The starting design is a 79-residue minibinder set against a UspA domain-containing protein from Pseudomonadota. None of the binders here has been made or tested, so every structure and every effect on binding is a prediction.

Target sequence: MSKYRYVVAVDGSEWGERATQQAVNLAKKSGATVKLITVIPWSGYAPLTQQEIAMRPLEKHEEERVAREEILGQLVEKHKDSGVEFETAFYWGQPVEVIRDVVKRDRAHMIFVGRRGRSRVADLLMGSVANSLAHCVGIPIVLVP

Starting design: SDFDVYTLEELERVFGSDYEDAGIFIFDVDENFDIDLFKIIMENALKQVRENPSMHDKIHIFLRDEDGNVLALVPKPPQ

Predicted starting complex, target first:
Amino acid sequence: MSKYRYVVAVDGSEWGERATQQAVNLAKKSGATVKLITVIPWSGYAPLTQQEIAMRPLEKHEEERVAREEILGQLVEKHKDSGVEFETAFYWGQPVEVIRDVVKRDRAHMIFVGRRGRSRVADLLMGSVANSLAHCVGIPIVLVP
Amino acid sequence: SDFDVYTLEELERVFGSDYEDAGIFIFDVDENFDIDLFKIIMENALKQVRENPSMHDKIHIFLRDEDGNVLALVPKPPQ
């Protein structure tokens, strides 16, 4: 029997936590592995001050620490007794593009995302544009309330 | 059958704002459709409703064709 692989896109919000819980619940039944990913978006925000430019390397390390430890690590710890095999990864980039690339590279069988949260992936998948964006993923998508 | 079938228009009319509180599984019906995974999801949905009947309208399974048309399968409430 082939082992399924589920990907969960999380963002540090309660919707990401609920999406993870659903993936874990299903993985207990199916024997799937669960890969938790989070995407740190490129900032296109307000112009940087001279001080902010000088601090960019330190801000990058802190954002990566938050992703690795506070978002991903805490979710794995919360579910450590589930019996489910976990992987984690964080990425810099645009969430939908990163998710598409990860799903394809890892040959994932399902993707779980929160219906709400800091990520706009669910909004893109549910709207009138969703049909064209969702075709890029090519596997079942679970939108968790 | 154990599921009611709706178009998206019907789903919105029947469930209204409660639709926003449902978990949604979206399967594309194309050359990559995984029937075994689909069966697992359907059986899991029916099991959840048997264990907690109030869940019957909280699980929507969408079958989407290559043109983007959607049929939604919603578990029937247990007898």
């Amino acid at each position: 029997m082939s082992k399924y692989r589920y990907v969960v896109a999380v963002d540090g919000s309660e919707w990401g936590e609920r999406a993870t819980q659903q993936a874990v619940n299903l993985a207990k039944k199916s024997g799937a592995t669960v890969k938790l990913i989070t995407v740190i978006p490129w900032s296109g925000y307000a112009p940087l001050t001279q001080q902010e430019i000088a601090m960019r390397p330190l801000e990058k390390h802190e954002e990566e620490r938050v992703a690795r430890e506070e978002i991903l690590g805490q979710l794995v710890e919360k579910h450590k007794d589930s019996g489910v095999e976990f992987e984690t990864a964080f990425y810099w980039g645009q969430p939908v593009e990163v998710i598409r690339d990860v799903v394809k590279r890892d040959r994932a069988h399902m993707i779980f995302v929160g219906r709400r949260g800091r990520s706009r992936v669910a909004d893109l998948l549910m709207g009138s544009v969703a049909n064209s964006l969702a075709h890029c993923v090519g596997i079942p998508i679970v939108l968790v309330p | 059958s154990d599921f009611d079938v709706y178009t998206l228009e019907e789903l919105e009319r029947v469930f209204g704002s409660d639709y926003e509180d449902a978990g949604i599984f979206i399967f594309d019906v194309d050359e990559n459709f995984d029937i075994d995974l689909f069966k697992i999801i359907m059986e899991n949905a029916l099991k959840q409703v048997r264990e907690n009947p109030s869940m019957h309208d909280k699980i929507h399974i969408f079958l989407r064709d290559e043109d983007g048309n959607v049929l939604a399968l919603v578990p029937k409430p247990p007898q």

The binder's second strand pairs with a target strand, with backbone hydrogen bonds from Ile24 and Ile26 to target Leu143 and Ile141. Its second helix rests against target Tyr4, Leu26 and Met110, while the loop before the strand meets target Arg115 and Arg116. This design is the current lead until a variant outranks it, and only then is a mutation carried forward.

## Round 1: E20R

Q: Binder loop residue Glu20 forms a salt bridge with target Arg116, and its backbone hydrogen-bonds to Arg115. What does E20R do?

A: Predicted binding is greatly reduced. The variant cannot be placed reliably on the target, plausibly because a positive side chain beside two arginines turns attraction into repulsion.

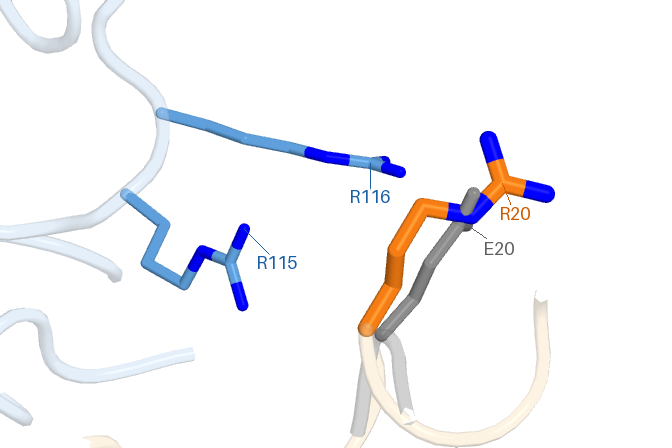
E20R beside target Arg115 and Arg116, with the old side chain in gray, the new one in orange and target residues in blue. Here and below, any dashes link polar atoms that lie close in one sampled model; the text counts only contacts that most of the models share.

## Round 2: A22T

Q: In the same binder loop, Ala22 hydrogen-bonds through its backbone to target Arg115. How does A22T fare?

A: It brings a large predicted loss, and the binding arrangement becomes uncertain. Branched threonine might restrict the loop in this particular design, but there are no dependable contacts to confirm that.

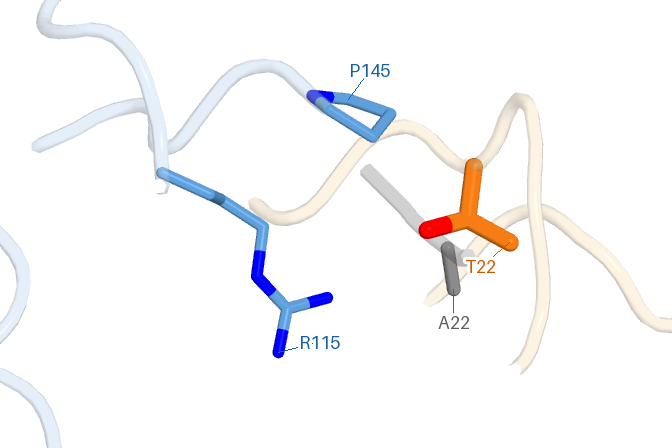
The A22T variant laid onto the earlier design's pose, with target Arg115 and Pro145.

## Round 3: D34E

Q: Asp34, in the loop before the binder's second helix, grazes target Tyr4. What follows from D34E?

A: The modelled interaction gets much weaker, with no trustworthy placement of the binder. Since the charge is kept, the extra length may be responsible, perhaps by disturbing the turn into the helix.

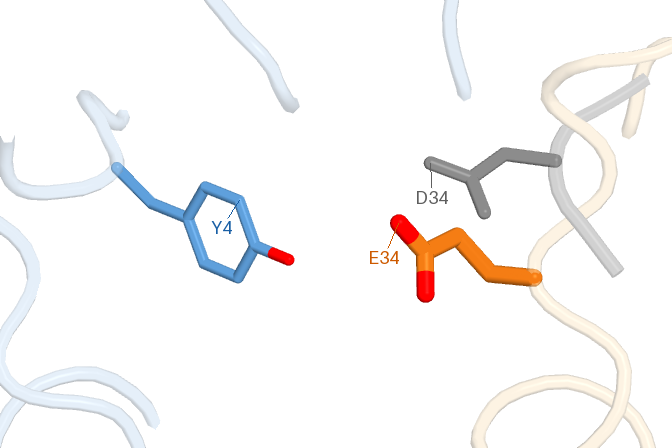
D34E next to target Tyr4.

## Round 4: D28E

Q: Asp28, on the binder's pairing strand, makes only faint contact with target Ala134 and His135. What happens with D28E?

A: The mutation is predicted to destabilize the complex severely. Its contacts cannot be read with confidence, though a longer charged side chain may be hard to accommodate here.

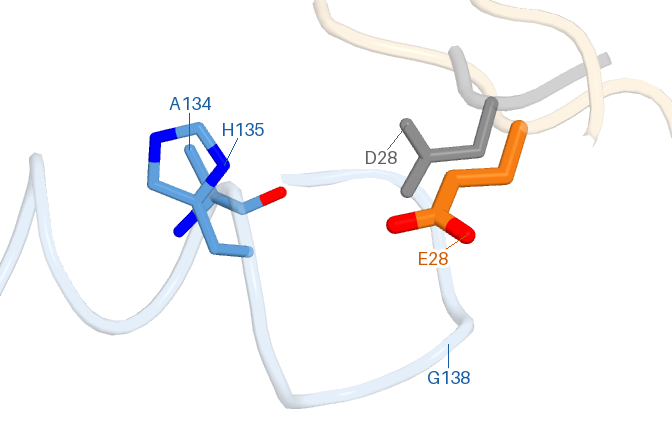
D28E with target Ala134, His135 and Gly138.

## Round 5: D28P

Q: What if the same Asp28, at the fringe of target Ala134 and His135, takes the mutation D28P?

A: Predicted binding is improved, and this variant becomes the current lead. Pro28 nestles against target loop residues Gly138, Ile139 and Pro140. Binder Arg64 gains a hydrogen bond to target His135, while binder Phe25 loses its packing with target Met110. A compact, nonpolar ring probably suits this uncharged loop better than either acid, and it may also stiffen the binder's backbone.

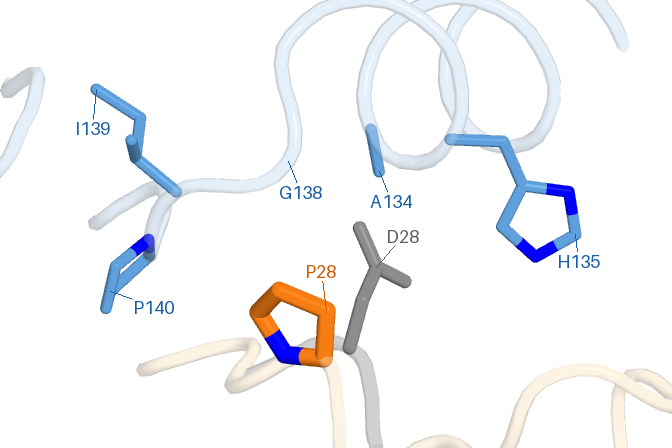
D28P with target Ala134, His135, Gly138, Ile139 and Pro140.

## Round 6: I24Q

Q: Binder strand residue Ile24 meets target Leu143 through both backbone pairing and side-chain packing. How does I24Q compare?

A: Predicted binding is essentially unchanged, so Ile24 stays. Glutamine keeps the pairing and trades the packing for a hydrogen bond to target Arg115, which loses its bonds to the backbone of binder Tyr19 and Ala22. These changes may cancel out.

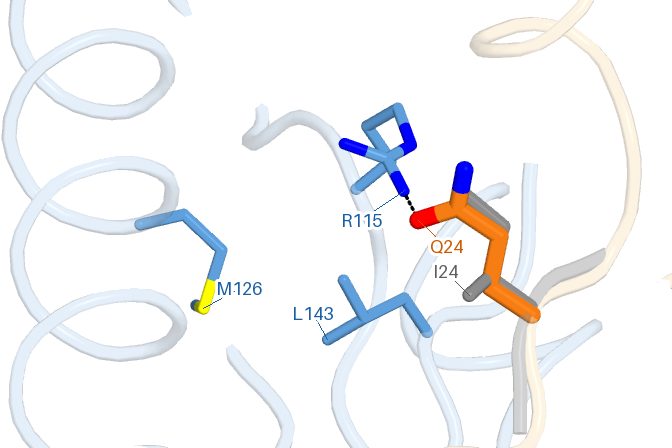
I24Q among target Arg115, Met126 and Leu143.

## Round 7: E20R

Q: In the current lead, the backbone of binder Glu20 hydrogen-bonds to target Arg115. What does E20R do with Pro28 in place?

A: It is again predicted to diminish binding sharply. Arg20 keeps the backbone bond, but binder Tyr19 and Ala22 lose theirs, and Pro28 slips off target Pro140. A new salt bridge from binder Asp21 to target Arg116 and some added packing elsewhere do not compensate. Positive charge likely unsettles the loop near the target's arginines.

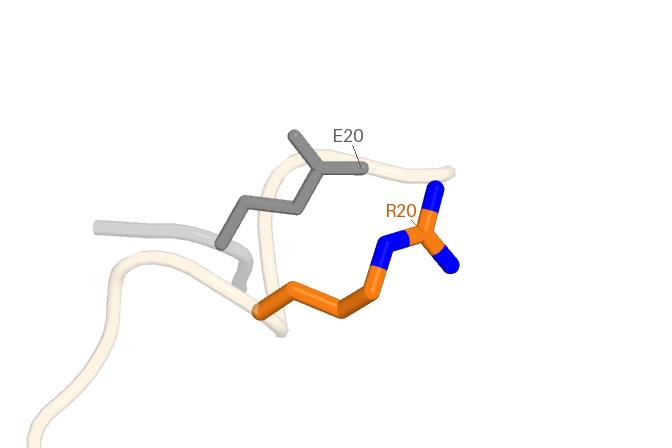
E20R with the old binder laid onto the new pose, and no target residue near enough to draw.

## Round 8: A22R

Q: Binder Ala22 still offers its backbone to target Arg115. What comes of A22R?

A: The modelled interaction is about as strong as before, and the mutation is not kept. Arg22 only skims target Arg115, Leu143 and Pro145, and binder Glu20 loses its backbone bond to Arg115. Positive charge seems better tolerated here than at position 20.

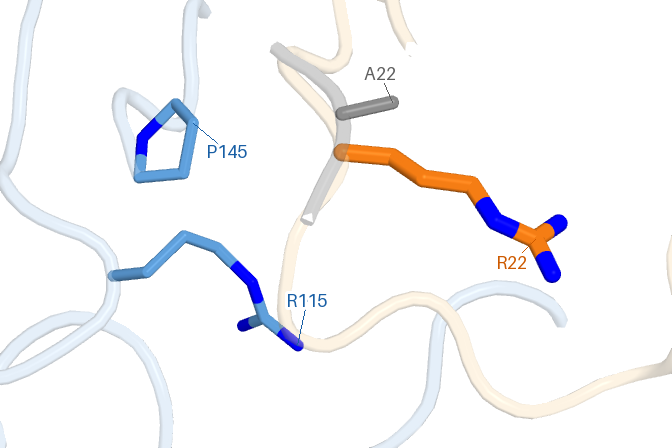
A22R near target Arg115 and Pro145.

## Round 9: K47D

Q: Lys47, on the binder's second helix, is in marginal contact with target Lys29. What is the effect of K47D?

A: A large predicted gain makes this the current lead. Asp47 forms a salt bridge with Lys29, and packing against target Leu26 passes from binder Ile41 to Ile40. Hydrogen bonds from binder Glu20 to target Arg115 and from binder Arg64 to target His135 are lost. Replacing a like-charged pair with an attractive one most likely outweighs those losses.

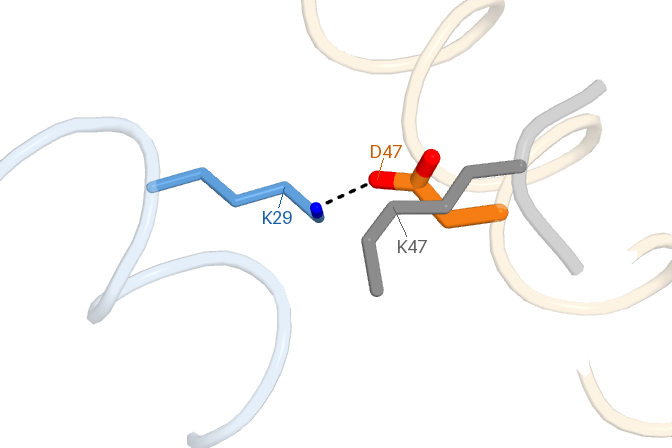
K47D opposite target Lys29.

## Round 10: E43D

Q: Glu43 sits on the same binder helix without any lasting target contact. Where does E43D leave the design?

A: Predicted binding holds about level, and Glu43 remains. Aspartate finds no consistent partner either, so the interface probably feels little of the swap.

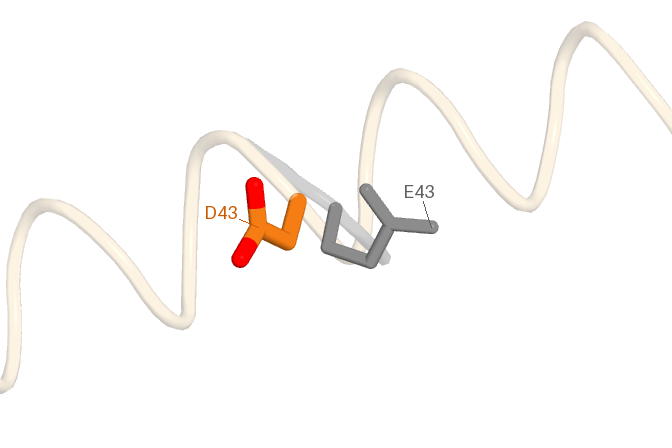
E43D, with no target residue close enough to show.

## Round 11: A22T

Q: With Pro28 and Asp47 present, binder Ala22 retains its backbone bond to target Arg115. How does A22T fare in this setting?

A: There is no appreciable predicted gain or loss, and Ala22 is retained. Thr22 makes the same bond. The large predicted loss in round 2 therefore seems to depend on the background, and an interface better anchored elsewhere may absorb the change.

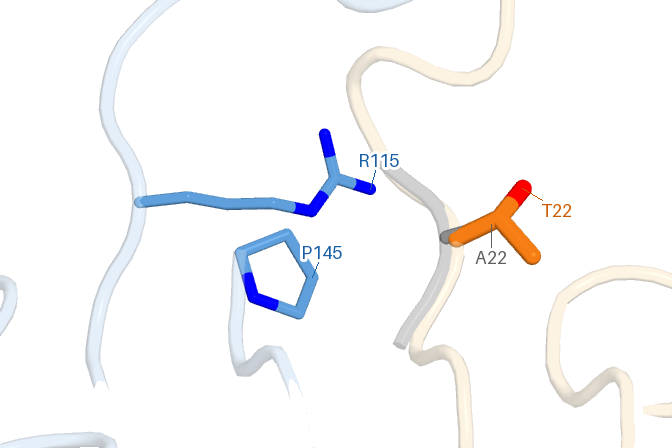
A22T alongside target Arg115 and Pro145.

## Round 12: D18Q

Q: Binder loop residue Asp18 forms a salt bridge with target Arg118. What does D18Q bring?

A: Predicted binding is much the same, and the current lead stands. Gln18 has no persistent target contact. The lost bridge may be worth little, as is common for charge pairs exposed to water.

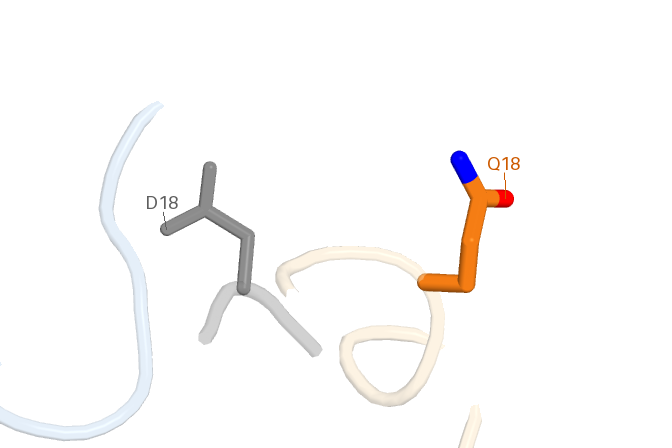
D18Q with the old binder laid onto the new pose, and no target residue within drawing range.

## Round 13: N44W

Q: Asn44, on the binder's second helix, lies against target Leu26 and Lys29. What happens with N44W?

A: The complex is predicted to be about equally stable, so Asn44 stays. Tryptophan keeps both contacts and reaches target Gln22. Nearby packing rearranges, with binder Phe25 replacing Ile40 against target Leu26. There appears to be room for the large ring, but the contacts do not explain why it earns nothing.

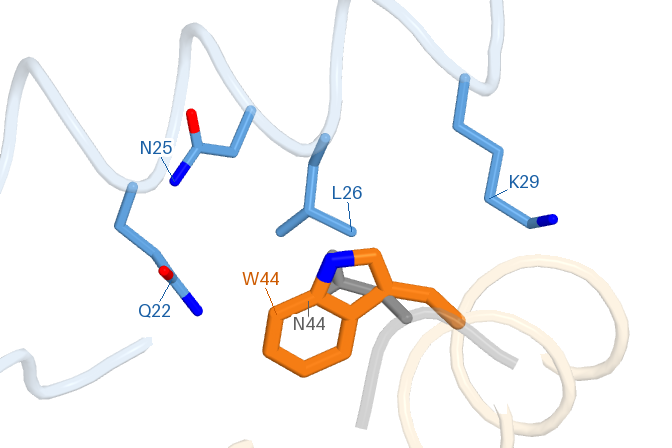
N44W with target Gln22, Asn25, Leu26 and Lys29.

## Round 14: F25Y

Q: Binder strand residue Phe25 rests on target Met110 and Val142. How does F25Y compare?

A: The modelled interaction gets neither clearly stronger nor weaker, and Phe25 is kept. Tyrosine holds Val142 but loses Met110, while binder Leu11 picks up target Val121. Either aromatic ring seems adequate.

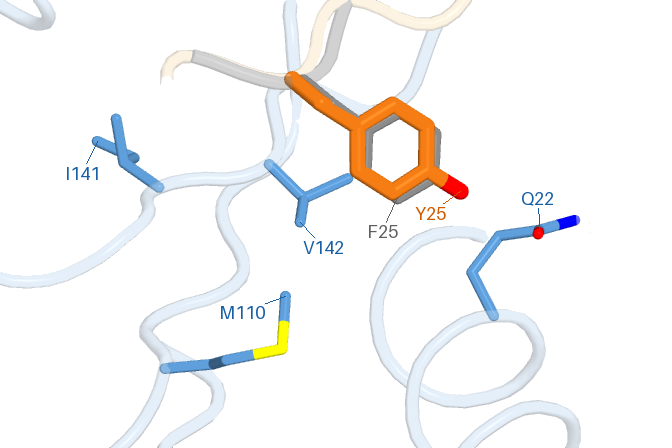
F25Y amid target Gln22, Met110, Ile141 and Val142.

## Round 15: Y19L

Q: Binder loop residue Tyr19 leans on target Val121, and its backbone hydrogen-bonds to target Arg115 and Ser119. What results from Y19L?

A: Predicted binding is effectively unchanged, and the mutation is set aside. Leucine loses the Ser119 bond but preserves the other contacts, suggesting that an aliphatic side chain can cover Val121 too.

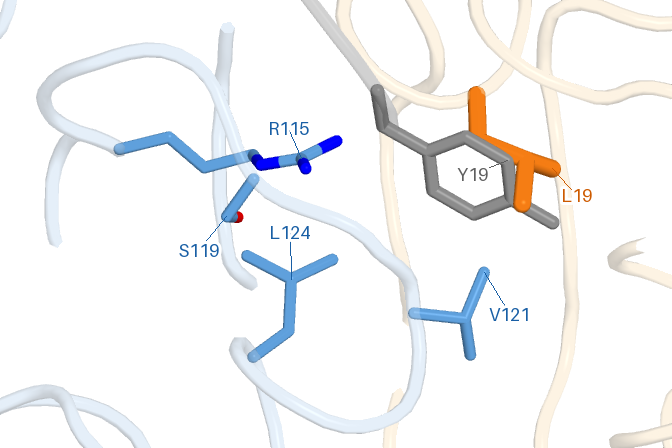
Y19L with target Arg115, Ser119, Val121 and Leu124.

## Round 16: G23L

Q: Gly23, at the start of the binder's pairing strand, lightly brushes target Arg115, Leu143 and Pro145. What does G23L do?

A: It is predicted to boost binding, and the variant becomes the current lead. Leu23 fits against target Gln22, Val144 and Pro145. Binder Pro28 regains contact with target Gly138, while binder Ile24 gives up its packing against target Leu143. Leucine probably covers a largely nonpolar patch that glycine leaves open, and it may steady the strand as well.

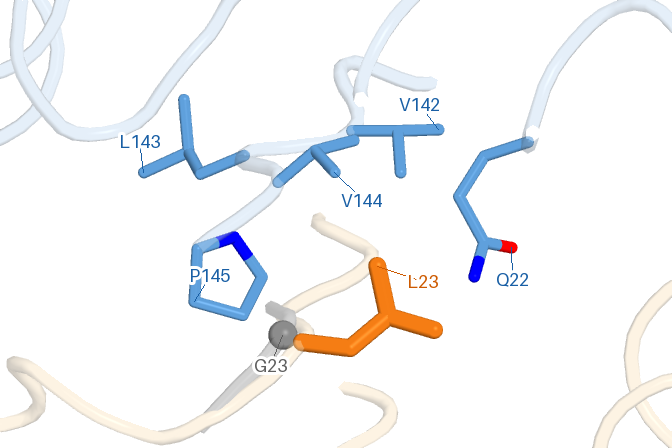
G23L with target Gln22, Val142, Leu143, Val144 and Pro145.

## The design and its target

The best design overall carries G23L/D28P/K47D. Its predicted binding is greatly improved over the start, and its interface is modelled with confidence.

Final design: SDFDVYTLEELERVFGSDYEDALIFIFPVDENFDIDLFKIIMENALDQVRENPSMHDKIHIFLRDEDGNVLALVPKPPQ

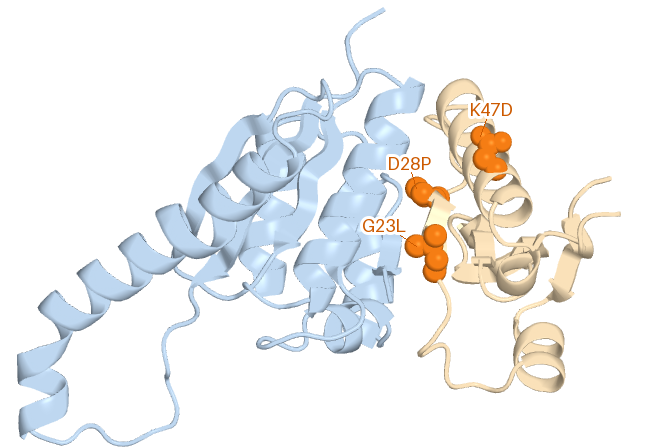
The whole final complex, with the target in pale blue, the binder in pale orange and side chains that differ from the start as orange spheres.

The predictions favor a binder that pairs its backbone, at positions 24 and 26, with target Leu143 and Ile141, and flanks that pairing with nonpolar side chains. That means leucine at binder position 23 for target Val144 and Pro145, an aromatic ring at 25 for Val142, and proline at 28 for the loop from Gly138 to Pro140. Binder Phe27, Leu37, Ile40 and Ile41 add packing against target Pro140, Tyr4, Leu26 and Met110, though no mutation tests them.

The favored charges are acids facing the target's basic residues: binder Asp47 opposite Lys29, and binder Glu20 near Arg115 and Arg116. Binder positions 18, 19, 24, 43 and 44 tolerate the substitutions tried without predicted benefit, so added contacts alone are no guarantee of a gain. The models argue against positive charge at 20 or 47. They also disfavor glutamate at 28 or 34, each tried only on the starting design, while threonine at 22 is costly there but tolerated once Pro28 and Asp47 are in place.